# Shaping a helical binder for a Rap1a/Tai family immunity protein

The binder covers a patch of its target where greasy and aromatic side chains sit among several positive charges and one acid. The target is a Rap1a/Tai family immunity protein from Rhodocyclales, and the binder is a 90-residue helical miniprotein. Structures and outcomes alike are computed here, with binding judged from predicted complexes rather than measured, so whether any design really binds is unknown.

Target sequence: MNLNGVDFLAAWTHTEPAIRERAQLYLLGVMDASEGRAWCSYSRAKSITLHELVFASLRKTSPARLQQRASLLIESALRSSLPCKVKT

Starting binder sequence: MTREEYRRRILRILRELKRRIRGTKGPDAKAFVSIIRDLIRAAEAGVEDADEQILDALYMMWVRADPEQKAAIDAALDAKAEVLLEEDAD

A model of the two together, with the target as the first chain:
Amino acid sequence: MNLNGVDFLAAWTHTEPAIRERAQLYLLGVMDASEGRAWCSYSRAKSITLHELVFASLRKTSPARLQQRASLLIESALRSSLPCKVKT
Amino acid sequence: MTREEYRRRILRILRELKRRIRGTKGPDAKAFVSIIRDLIRAAEAGVEDADEQILDALYMMWVRADPEQKAAIDAALDAKAEVLLEEDAD
């Protein structure tokens, strides 16, 4: 079972704080697992900035694309704004 | 940018959002205005988690907003993201 972008956004914007916290932990897990690989790096942006970059990307994402796995959408959003430098 | 400049820019964004939402006719407009007023007060007071409160509130309002309200919240979120990116780039 996987979490898609629609369900992630629903949890992240949920009225219940406990549900929002679960979405925020999911986001943290994706960031931790992908930092340095898909996007770079915690030294370039505060946590709140990273959250806003992801939300800005997801709210502009088409409904069809939001059906994709949430972790891939989050990585794509962070890569767009905070790409890793090309290896030399 | 300075902490004071950052706060000033955030307050400008919130006050403009409040003005735009107050002008909408949806039944949630009054509730949204009340939420935004509380966010302004938190930012003015320098509450340590004000940024998180603002983000949570804007996201929750955006999901429930009608098209006119969504446009206003989109503008506020875009402006806030620009401020944060400028701060981090410095």

The target offers W12, T13 and R20 from one stretch, and I48, H51, E52, F55, R59 and K60 from a helix. The binder answers with its helices 3 and 4. From helix 3, Y59 rests between the target's W12 and F55, L55 lies on I48, V63 meets T13 and W62 covers R59. From helix 4, D74 and D78 form salt bridges with R59, L77 lies on F55, and D88 hydrogen-bonds to T49. This starting binder is the first current lead.

## 1. D66N

The edit is D66→N, in the loop after the binder's helix 3. D66 makes no lasting contact with the target.

D66→N, standing against the current lead: predicted to match it. The lead stays. N66 also leaves the target alone, so losing a negative charge here probably matters little.

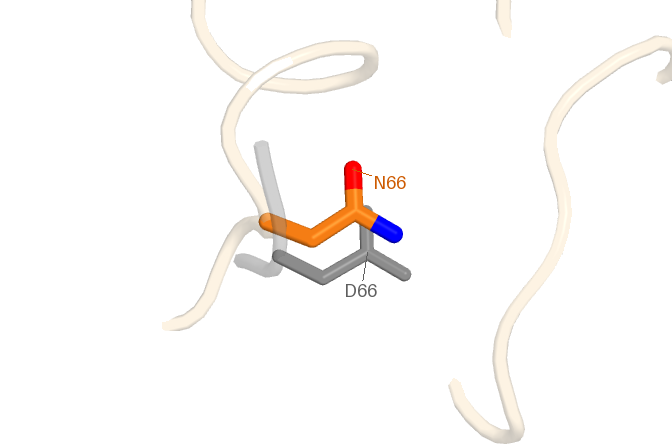
The edit D66→N, with the old side chain in gray and the new one in orange; no target residue, which would be blue, is close enough to be drawn. In every panel, a dashed line is a polar contact in that particular model; the discussion ignores those that don't recur across predictions.

## 2. R7E, M60Q and E87D

Three edits come together: R7→E in helix 1, M60→Q in helix 3 and E87→D in helix 4. R7 is away from the target, M60 grazes T13 and R20, and E87 forms a salt bridge with the target's K46.

If these three edits are made, the binder is predicted to bind equally well, and the lead is unchanged. D87 keeps the salt bridge, as its retained negative charge allows, and Q60 still grazes R20. The backbone of A89 gains a hydrogen bond to R44.

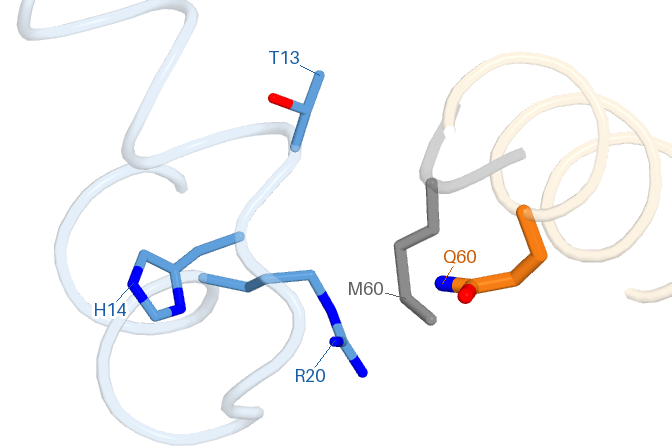
The edit M60→Q beside the target's T13, H14 and R20.

## 3. D28K

The edit is D28→K, a reversal of charge in a binder loop. D28 has no lasting contact with the target.

It is D28→K whose consequences for binding are predicted here: binding holds. The lead stays. K28 finds no partner on the target either, which fits a position too remote for its charge to count for much.

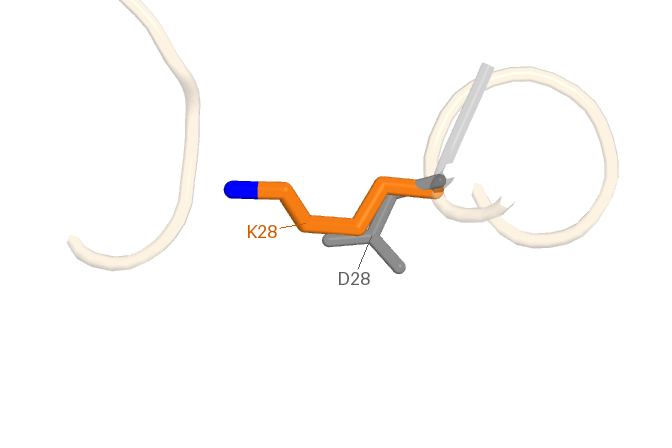
The edit D28→K, with no target residue close enough to be drawn.

## 4. M60Q

The edit is M60→Q, now alone. In the current lead, M60 only grazes the target's T13 and R20.

M60→Q, standing against the current lead: predicted to match it. The lead stays. Q60 now hydrogen-bonds to the backbone of H14. That polar contact may make up for the greasy surface that methionine loses.

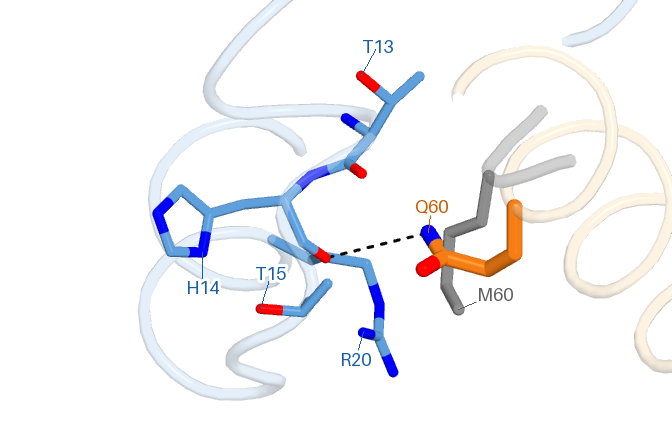
The edit M60→Q beside the target's T13, H14, T15 and R20.

## 5. L77Q

The edit is L77→Q in helix 4. L77 lies against the target's F55 and R59.

If L77→Q is made, the binder is predicted to bind equally well, and the lead does not change. Q77 still covers F55 and R59, reaches A56 and hydrogen-bonds to the target's E52. Meanwhile Y59 loses its hydrogen bond to the backbone of H51, and M60 settles on T13. Gains and losses plausibly cancel.

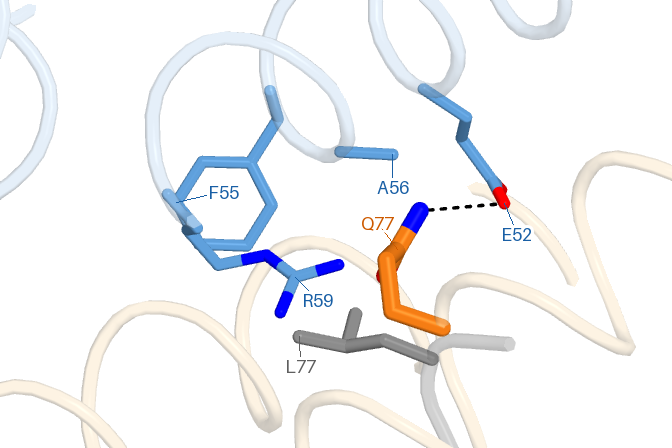
The edit L77→Q beside the target's E52, F55, A56 and R59.

## 6. K80Q

The edit is K80→Q in helix 4. K80 lies along the target's E52 and forms a salt bridge with it.

It is K80→Q whose consequences are predicted here: binding holds. The lead stays. Uncharged, Q80 cannot form the salt bridge and merely brushes the target's E52. L84 also leaves that residue, while A81 moves onto it and the binder's own E52 reaches I48. These small gains may offset the loss.

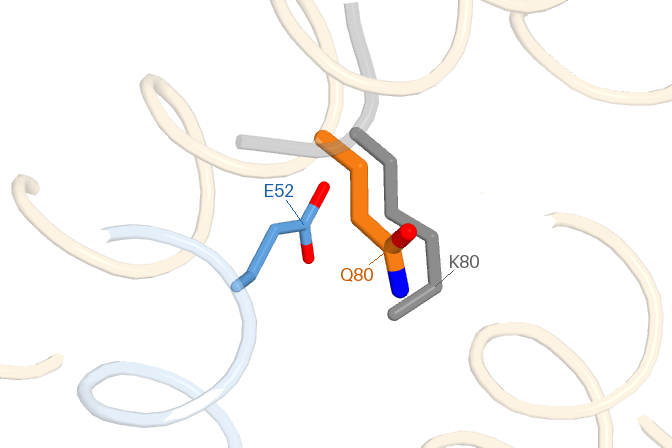
The edit K80→Q beside the target's E52.

## 7. E52L, V63N and D78E

Three edits are made together: E52→L and V63→N in the binder's helix 3, and D78→E in helix 4. The binder's E52 lightly touches I48, V63 rests on T13, and D78 forms salt bridges with R59 and K60.

The three together, standing against the current lead: predicted to match it. The lead stays. L52 touches I48 as lightly as before, N63 adds a hydrogen bond to the backbone of T13, and E78 keeps both salt bridges. An acid of either length seems able to serve the two positive charges.

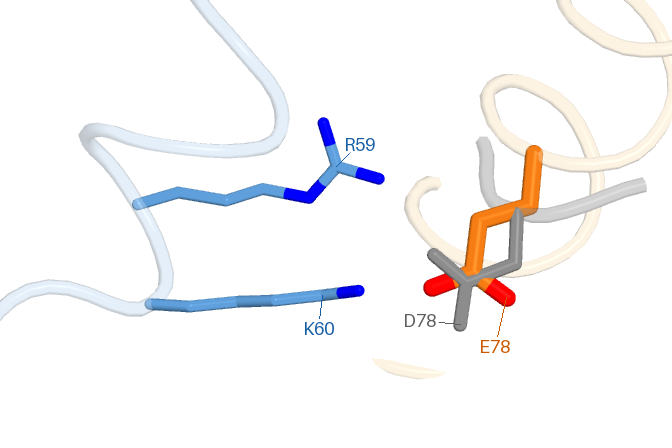
The edit D78→E beside the target's R59 and K60.

## 8. E44A and D88E

Two edits are paired: E44→A in helix 2 and D88→E in helix 4. E44 is clear of the target, while D88 rests on A45 and hydrogen-bonds to T49.

If both edits are made, the binder is predicted to bind worse, so the lead stays. The model gives no placement of this design reliable enough to read contacts from. The longer E88 may fit poorly beside T49, but the pairing leaves the responsible edit unknown.

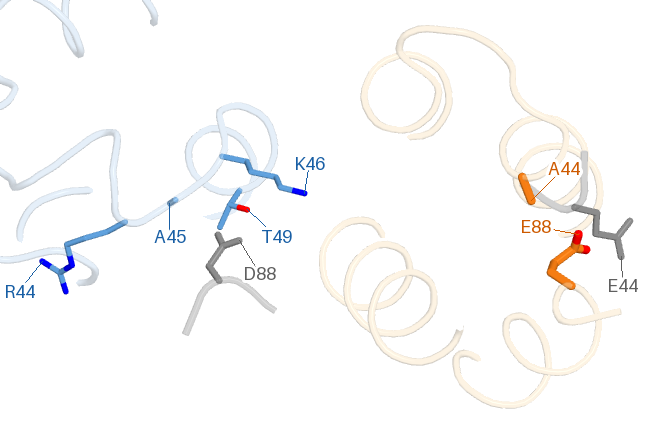
The edits D88→E and E44→A, laid onto the earlier design's pose, near the target's R44, A45, K46 and T49.

## 9. V63A

The edit is V63→A in helix 3. V63 rests on the target's T13.

It is V63→A whose consequences are predicted here: binding improves. This design becomes the current lead. A63 still rests on T13, although Y59 loses its hydrogen bond to the backbone of H51. The smaller side chain may relieve crowding at this point.

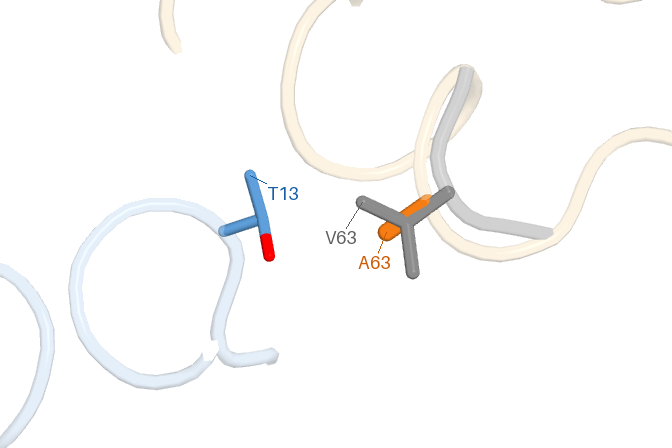
The edit V63→A beside the target's T13.

## 10. M60D

The edit is M60→D, with A63 now in place. In this lead, M60 lies against H14, T15 and R20.

M60→D, standing against the current lead: predicted to underperform it. The lead stays. D60 makes no lasting contact with the target, even with the positive R20 nearby. A short, charged side chain probably cannot replace methionine's greasy surface. The backbone of D74 gains a hydrogen bond to R59.

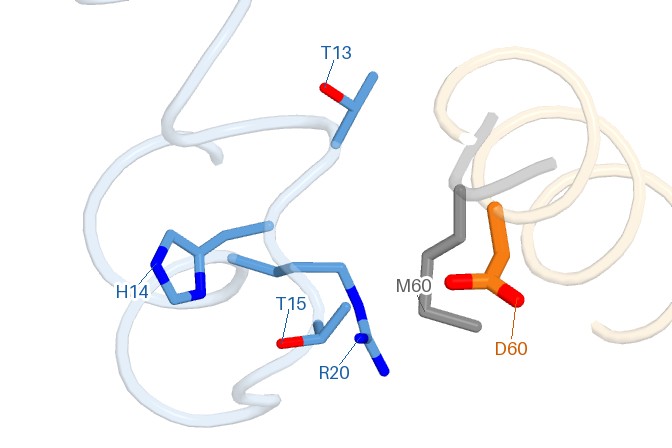
The edit M60→D beside the target's T13, H14, T15 and R20.

## 11. M60I

The edit is M60→I, at the same position. M60 again starts against H14, T15 and R20.

If M60→I is made, the binder is predicted to bind better, and this design becomes the current lead. I60 keeps T15 and R20 but gives up H14, while D88 also comes to rest on K46. A compact, fully greasy side chain may suit this spot better than a long, flexible one.

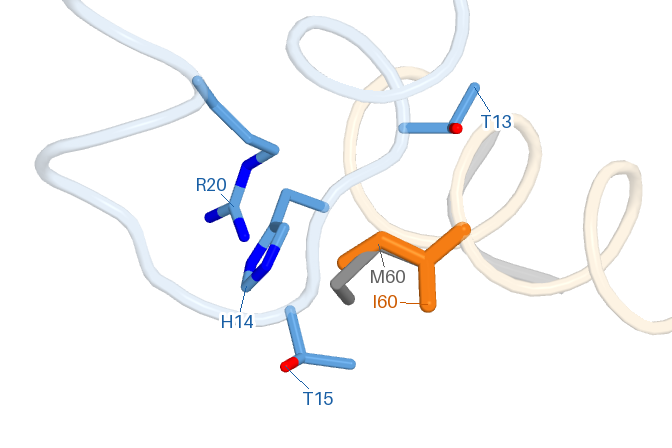
The edit M60→I beside the target's T13, H14, T15 and R20.

## 12. Y59W

The edit is Y59→W, one aromatic for another in helix 3. Y59 rests against the target's W12 and F55.

It is Y59→W whose consequences are predicted here: binding worsens by a large margin. The lead stays. W59 holds W12 and F55 and even adds H51, and the binder's E52 reaches I48, but I60 loses T15. The contacts alone do not explain so large a drop; tryptophan's extra bulk is one possible cause.

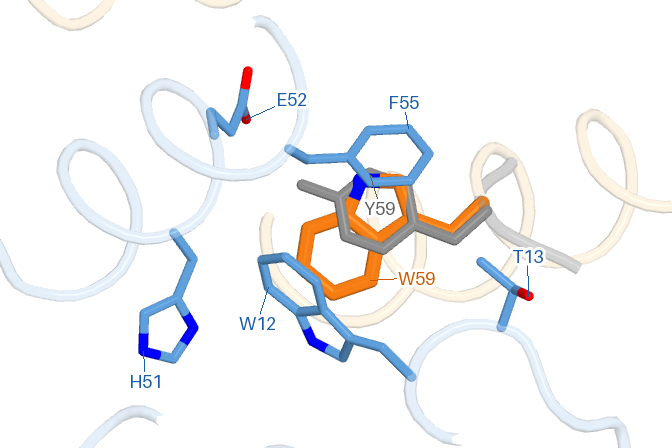
The edit Y59→W beside the target's W12, T13, H51, E52 and F55.

## 13. I60V

The edit is I60→V, a slight trim of the side chain. I60 rests against T15 and R20.

I60→V, standing against the current lead: predicted to match it. The lead stays. V60 keeps both neighbors, though D56 loses its salt bridge with R20 and D88 leaves K46. Similar shape and greasiness probably explain why the two are interchangeable here.

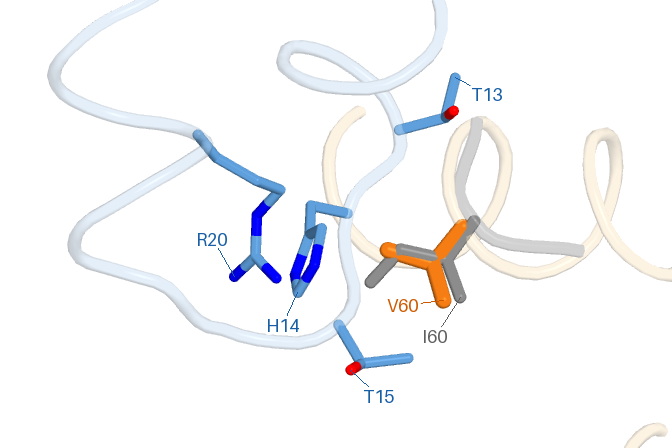
The edit I60→V beside the target's T13, H14, T15 and R20.

## 14. R7Q, K18R and A43V

Three edits come together: R7→Q and K18→R in helix 1, and A43→V in helix 2. None of the old residues has a lasting contact with the target.

If all three are made, the binder is predicted to bind better, and this design becomes the current lead. The new residues do not touch the target either. D88 gains packing against T49, while E87 loses its salt bridge with K46. Any benefit may come through the binder's own fold, and which edit supplies it is unknown.

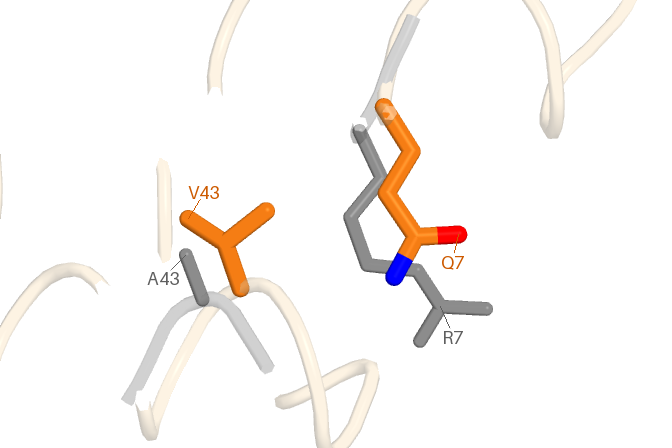
The edits R7→Q and A43→V, with no target residue close enough to be drawn.

## 15. E48P

The edit is E48→P, in the loop before the binder's helix 3. E48 has no lasting contact with the target.

It is E48→P whose consequences are predicted here: binding holds. The lead stays. P48 is equally remote from the target, and the loop seems to tolerate proline's stiffness.

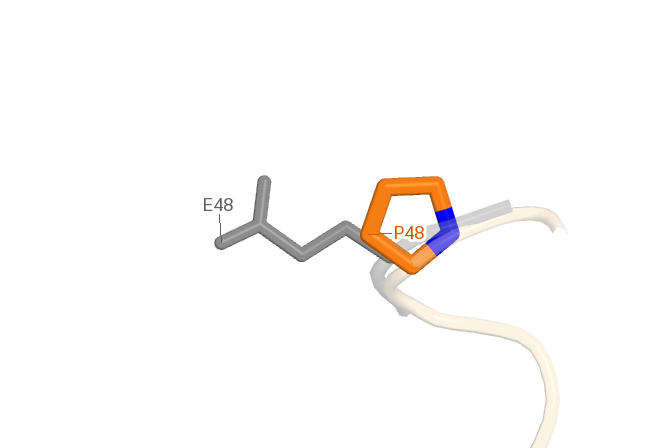
The edit E48→P, with no target residue close enough to be drawn.

## 16. D51F, I60Q and W62F

Three edits fall together on helix 3: D51→F, I60→Q and W62→F. D51 rests on I48, I60 on T15 and R20, and W62 on F55 and R59.

The three together, standing against the current lead: predicted to underperform it by a large margin. The lead stays. The model yields no dependable placement, so the new contacts cannot be read. Changing three contact residues at once may disrupt the helix's fit, but no single edit can be blamed.

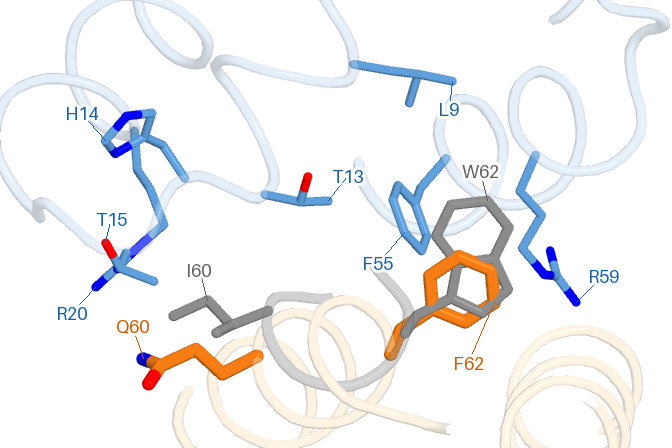
The edits W62→F and I60→Q near the target's L9, T13, H14, T15, R20, F55 and R59.

## 17. I35T and I73L

Two edits are paired: I35→T in helix 2 and I73→L in helix 4. Neither isoleucine has a lasting contact with the target.

If both are made, the binder is predicted to bind better, and this design becomes the current lead. T35 and L73 stay off the target, but Y59 now rests on the target's E52, and L55 trades that residue for H51. An indirect effect through the binder's own packing is plausible; the two edits' shares cannot be separated.

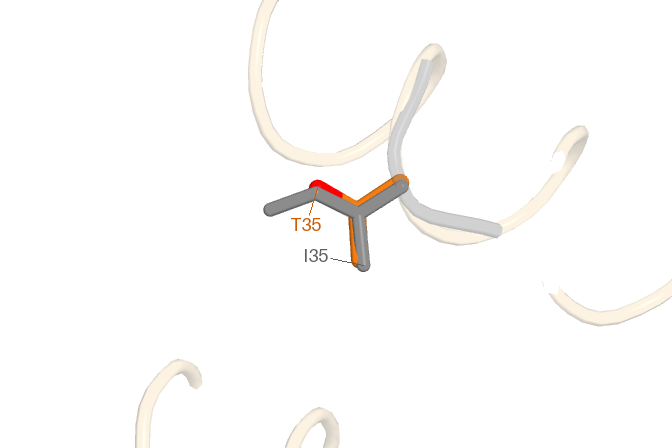
The edit I35→T, with no target residue close enough to be drawn.

## The best design

The last design is the overall best, predicted to bind far better than the starting binder. It carries V63→A, M60→I, R7→Q, K18→R, A43→V, I35→T and I73→L.

Final binder sequence: MTREEYQRRILRILRELRRRIRGTKGPDAKAFVSTIRDLIRAVEAGVEDADEQILDALYIMWARADPEQKAALDAALDAKAEVLLEEDAD

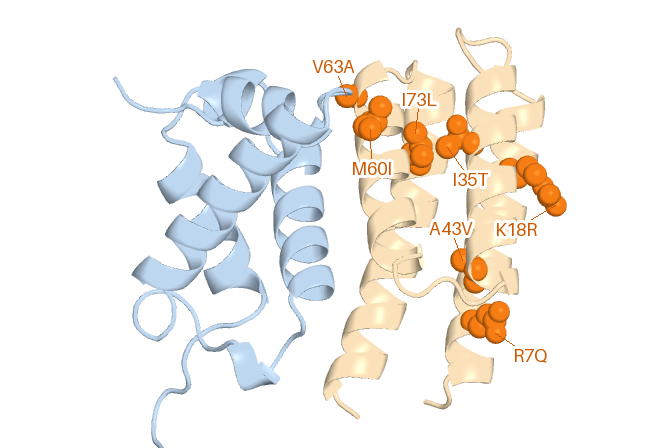
The whole final complex, with the target in pale blue, the binder in pale orange and the side chains that differ from the start as orange spheres.

## What this target wants from a binder

The predictions favor a helix 3 that sets Y59 between the target's W12 and F55. Tyrosine is the side chain to keep there, since tryptophan is predicted to do far worse. Position 60, near T15 and R20, favors a compact greasy residue: isoleucine improves on methionine, and valine matches isoleucine. Glutamine matches methionine in the starting binder, but aspartate is best avoided. Position 63, against T13, favors small alanine over valine.

On helix 4, acids at 74 and 78 suit the positive R59, and 78 also meets K60; glutamate at 78 holds up alongside other edits. L77 covers F55 and R59, though glutamine is tolerated. K80 pairs with the target's E52, yet that salt bridge does not look essential. D88 is worth keeping near T49, with the doubt that glutamate was only tried alongside another edit. The same caution covers D51 and W62, which were changed only together with position 60.

Residues away from the target deserve attention too: two sets of such edits are predicted to help, though neither reveals which member matters.